Nanobody mutations against a ribosomal subunit interface protein

The target is the ribosomal subunit interface protein from Candidatus Kuenenbacteria: MLSINYTYKNISERDKKFLQDYCLKKLDRFKVLMKRFREEECRLEVKAEAFATKAAYKVELIIHLPGNILMAKEDDHTIIEATDLAVDKLIIQLRKLISKNQ

The starting nanobody, numbered sequentially along its chain, is: QLQLVESGGGLVQAGGSMRLSCAASGTISIDGMGWHRQAPGKQRELVARVYNIFIIYDDSVKGRFTISRDNTKNTVYLQMNSLKVEDTAVYYCAAFRLAHRPGGGSRDYWGQGTQVTVSS

All structures and outcomes here are computed predictions, and none is confirmed by experiment.

How does I53Y, in the nanobody's CDR2 loop, compare with the starting design, the first baseline?

Result: It is a large predicted loss. Ile53 forms a backbone hydrogen bond with target Leu2 and rests against target Lys31, Met34 and Glu39. The tyrosine candidate cannot be placed reliably, perhaps because the ring fits this spot poorly.

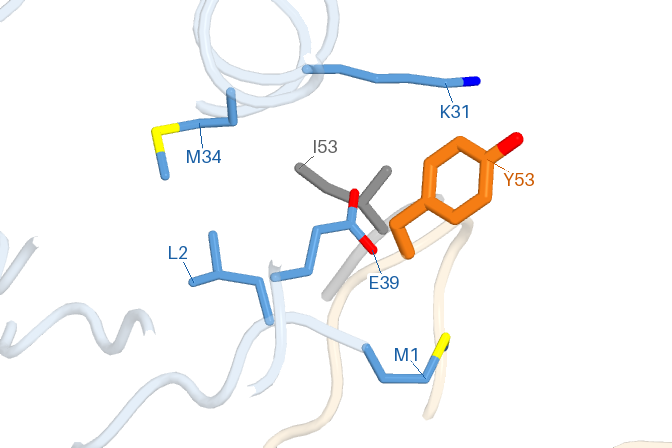
I53Y is shown with the old side chain gray, the new one orange, and target Leu2, Lys31, Met34 and Glu39 blue. These views use one predicted model apiece and draw its polar contacts as dashes; a bond that most other predictions lack is treated as absent in the text.

What does Y51V do in CDR2?

Result: The candidate is a poorer predicted binder. Tyr51 lies against target Leu24 and Asp28 and hydrogen bonds to the latter. Valine, short and lacking a hydroxyl, keeps only Leu24, suggesting that the link to Asp28 matters.

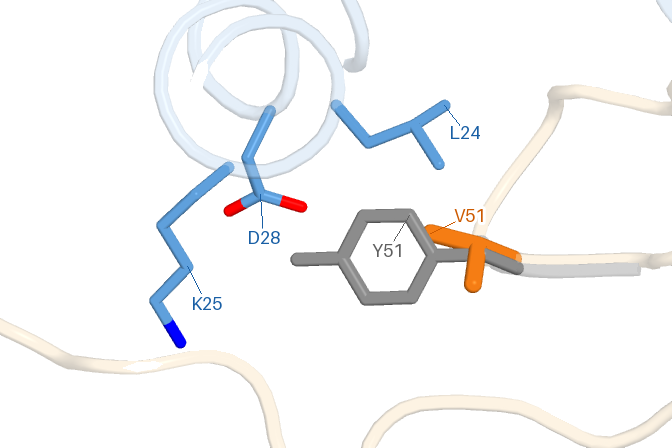
Y51V appears with target Leu24, Lys25 and Asp28.

How do N52P and I53D fare together in CDR2?

Result: The calculation strongly disfavors them. Baseline Asn52 hydrogen bonds to target Asp28 and, like Ile53, touches target Lys31, but the candidate has no dependable placement. Proline may distort the loop, or aspartate may be repelled by target Glu39; their effects cannot be separated.

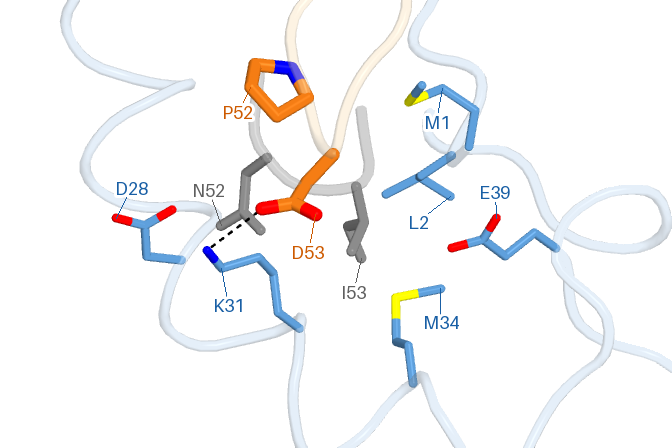
N52P and I53D appear with target Leu2, Asp28, Lys31, Met34 and Glu39.

What follows from F54M in CDR2?

Result: The candidate underperforms in silico. Phe54 sits among target Leu2, Ile4, Leu24 and Leu27. With methionine the binding geometry is uncertain; a flexible chain plausibly fills this hydrophobic patch less well than a ring.

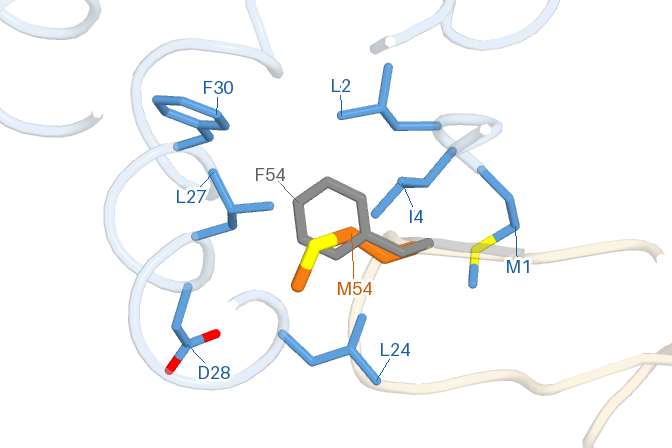
F54M is shown with target Leu2, Ile4, Leu24 and Leu27.

How does Y51I in CDR2 compare with the baseline?

Result: It is predicted to bind far more weakly. Like valine, isoleucine cannot supply tyrosine's hydrogen bond to target Asp28. No reliable complex emerges, so contacts cannot explain why this loss is larger.

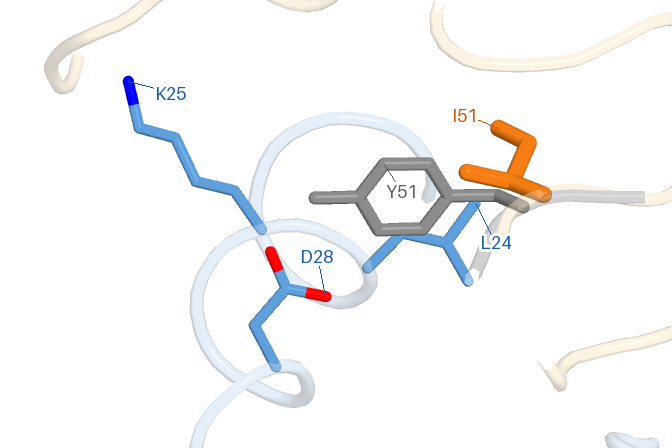
Y51I is shown with target Leu24, Lys25 and Asp28.

What is the effect of R49E in CDR2?

Result: A large predicted loss follows. Arg49 forms a salt bridge with target Asp21. The candidate's placement is uncertain, but glutamate would presumably turn that attraction into repulsion.

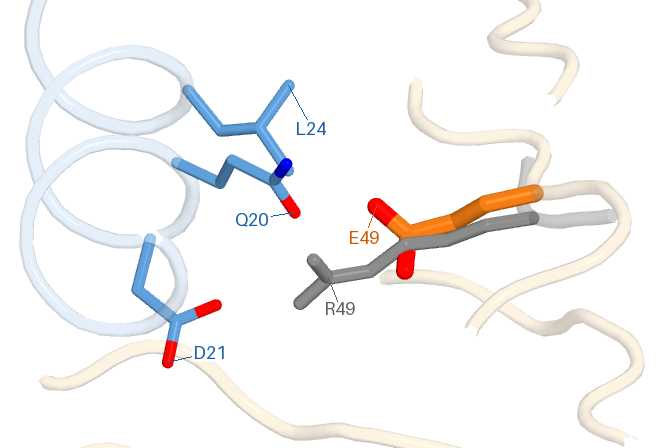
R49E appears with target Gln20, Asp21 and Leu24.

How does I55V fare in CDR2?

Result: It is a predicted gain and becomes the baseline. Valine keeps isoleucine's contacts with target Met1 and Ser3 and its backbone hydrogen bonds to target Leu2 and Ile4. Elsewhere, binder Arg49 nears the like-charged target Lys17, and binder Phe54 loses target Leu24. These shifts do not explain the gain, though a smaller beta-branched residue may suit the strand pairing.

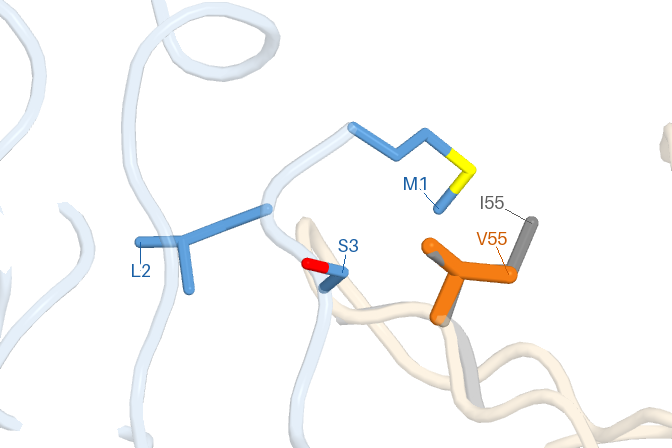
I55V is shown with target Met1, Leu2 and Ser3.

What happens with V55L in CDR2 plus P102G in CDR3?

Result: The pair is disfavored by the calculation. Leu55 keeps the backbone bonds but loses target Ser3, while Gly102 gives up proline's contacts with target Tyr22 and Ile80. Binder Tyr57 gains a backbone bond to target Ile4, but hydrogen bonds to target Asn5 and Lys17 disappear. Either mutation could be responsible.

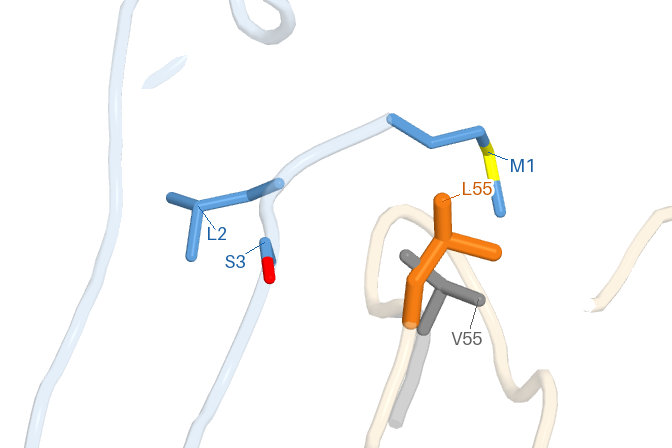
V55L appears with target Met1, Leu2 and Ser3.

What does G103F do in CDR3?

Result: Predicted binding is about unchanged, so the baseline stays. Gly103 only grazes target Phe18 and Ile80, and phenylalanine finds no lasting contact, so its added hydrophobic surface apparently goes unused.

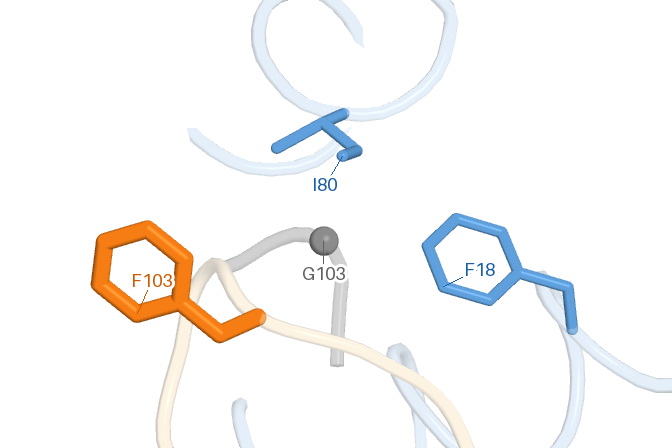
G103F is shown with target Phe18 and Ile80.

How does S106Q fare in CDR3?

Result: It is predicted to bind more weakly. Ser106 hydrogen bonds to target Lys17 and Asp21, whereas glutamine merely leans on Asp21. Binder Arg49 is no longer near target Lys17, but that relief seems not to repay the lost bonds.

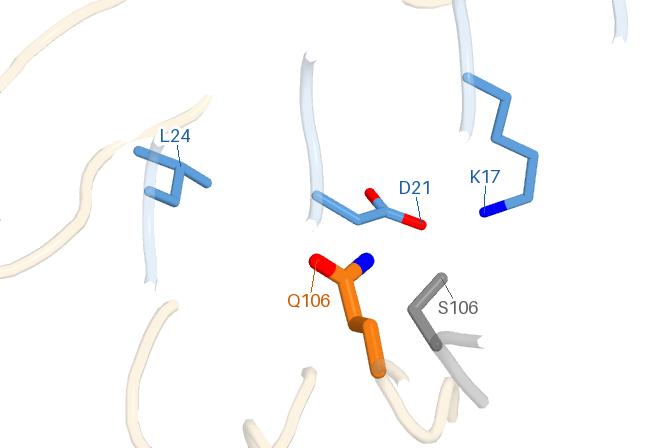
S106Q appears with target Lys17, Asp21 and Leu24.

What follows from R49Y in CDR2?

Result: The candidate underperforms by a wide margin in silico. Arg49 pairs with target Asp21 and touches target Leu24, while the tyrosine version has no trustworthy placement. Neutral and acidic replacements both lose heavily, suggesting that the positive charge matters despite nearby target Lys17.

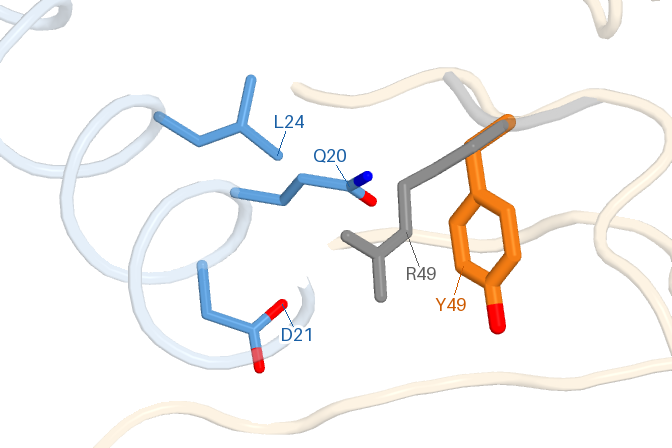
R49Y is laid onto the earlier design's pose, with target Gln20, Asp21 and Leu24.

How do N52G in CDR2 and G103Y in CDR3 fare together?

Result: They outperform the baseline in silico, and both are carried forward. Gly52 gives up asparagine's contacts with target Asp28 and Lys31 and just brushes target Met1. Tyr103 settles against target Phe18 and Ile80, and binder Ser106 gains a backbone hydrogen bond to target Asp21. The new hydrophobic contact may help, but phenylalanine here brings no gain, and neither mutation is tested alone.

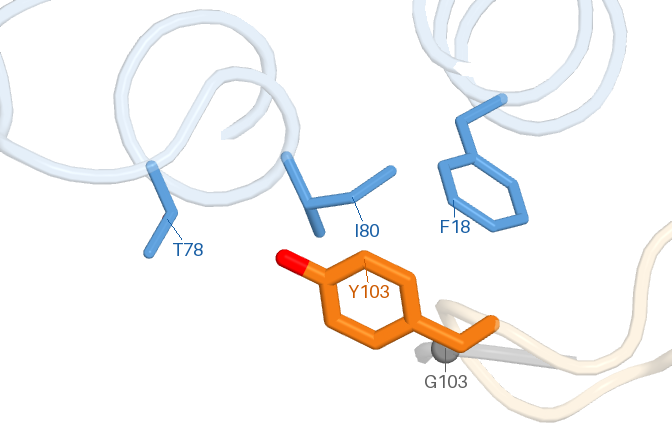
G103Y is shown with target Phe18, Thr78 and Ile80.

What is the effect of I56L in CDR2?

Result: It gives a predicted loss. Ile56 touches target Ile4 and Tyr6, and leucine retains only Tyr6. Binder Ala99 and Arg101 gain backbone hydrogen bonds to target Lys25, yet isoleucine's fit against the target strand appears to count for more.

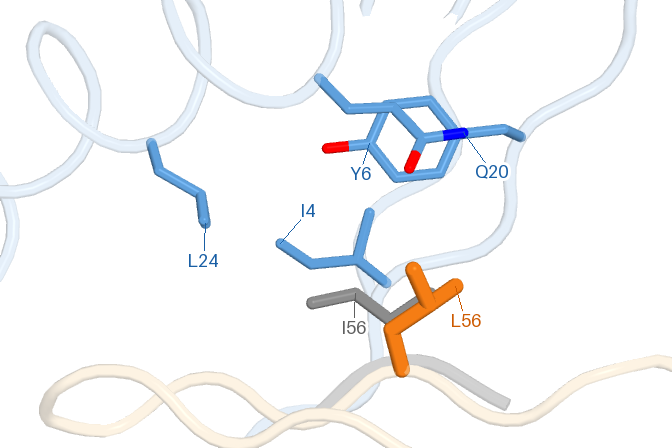
I56L appears with target Ile4, Tyr6, Gln20 and Leu24.

What does H100D do in CDR3?

Result: The candidate is predicted to bind more tightly and becomes the baseline. His100 simply rests against target Lys25, whereas aspartate forms a salt bridge with it, the likely source of the gain. Binder Ile56 also picks up target Leu24, although binder Asp108 loses its salt bridge to target Lys17 and binder Ser106 its backbone bond to target Asp21.

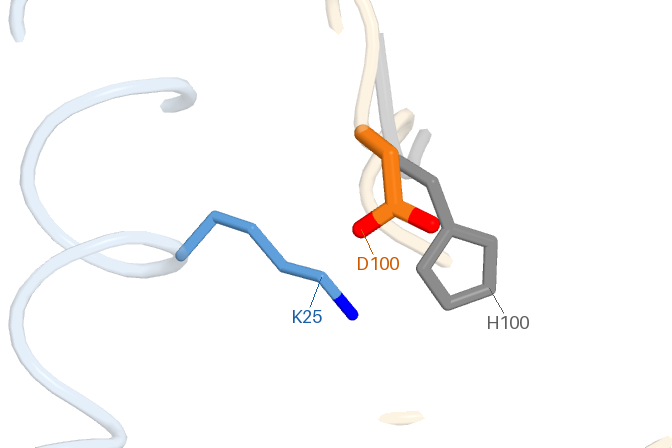
H100D is shown with target Lys25.

What happens with D100E plus R101N in CDR3?

Result: This is a poorer predicted binder. Glu100 keeps the salt bridge to target Lys25, and neither arginine nor asparagine at binder position 101 holds a lasting contact. Binder Tyr103 loses target Phe18, hinting at a loop shift that either mutation could cause.

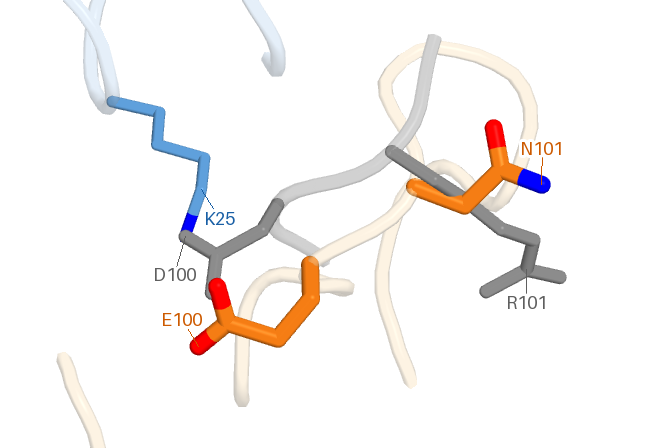
D100E and R101N appear with target Lys25.

How does Y103L fare in CDR3?

Result: The calculation disfavors it. Tyr103 lies against target Phe18 and Ile80, while leucine only skims Ile80. This suggests that tyrosine contributes in this baseline and that hydrophobicity alone is not enough.

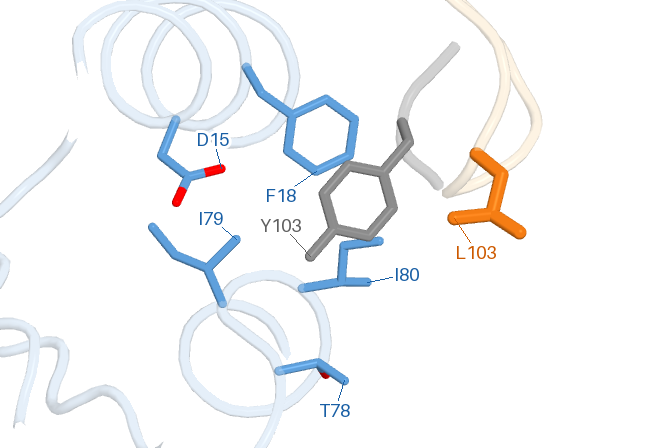
Y103L is shown with target Phe18, Thr78, Ile79 and Ile80.

The best design overall carries N52G, I55V, H100D and G103Y. It has a confidently modelled interface and is a far better predicted binder than the start. Its sequence is: QLQLVESGGGLVQAGGSMRLSCAASGTISIDGMGWHRQAPGKQRELVARVYGIFVIYDDSVKGRFTISRDNTKNTVYLQMNSLKVEDTAVYYCAAFRLADRPYGGSRDYWGQGTQVTVSS

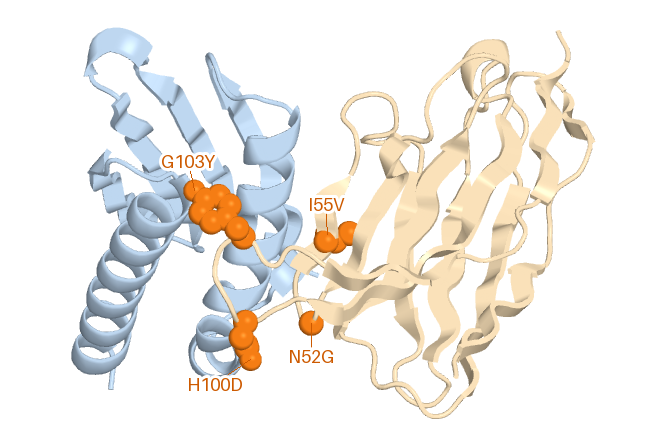
The whole final complex shows the target in pale blue, the binder in pale orange, and side chains differing from the start as orange spheres.

Against this target, the predictions favor a CDR2 whose backbone, at Ile53 and Val55, pairs with the target strand at Leu2 and Ile4. They prefer beta-branched hydrophobic side chains at binder positions 53, 55 and 56, with valine over isoleucine at 55, and the ring of Phe54 among target Leu2, Ile4 and Leu27.

Along the target's helical face, they favor matched polar partners: binder Arg49 for target Asp21, binder Tyr51 for target Asp28, binder Asp100 for target Lys25, and the small binder Ser106 for target Lys17 and Asp21. CDR3 adds nonpolar contact through Leu98 against target Leu24, Pro102 against target Ile80, and Tyr103 against target Phe18 and Ile80, the tyrosine being favored in designs that also carry Gly52.

The predictions argue most strongly against glutamate or tyrosine at binder position 49, isoleucine at 51, tyrosine at 53, and Pro52 combined with Asp53. Even conservative swaps such as F54M and I56L are disfavored, so shape appears to matter alongside chemical class.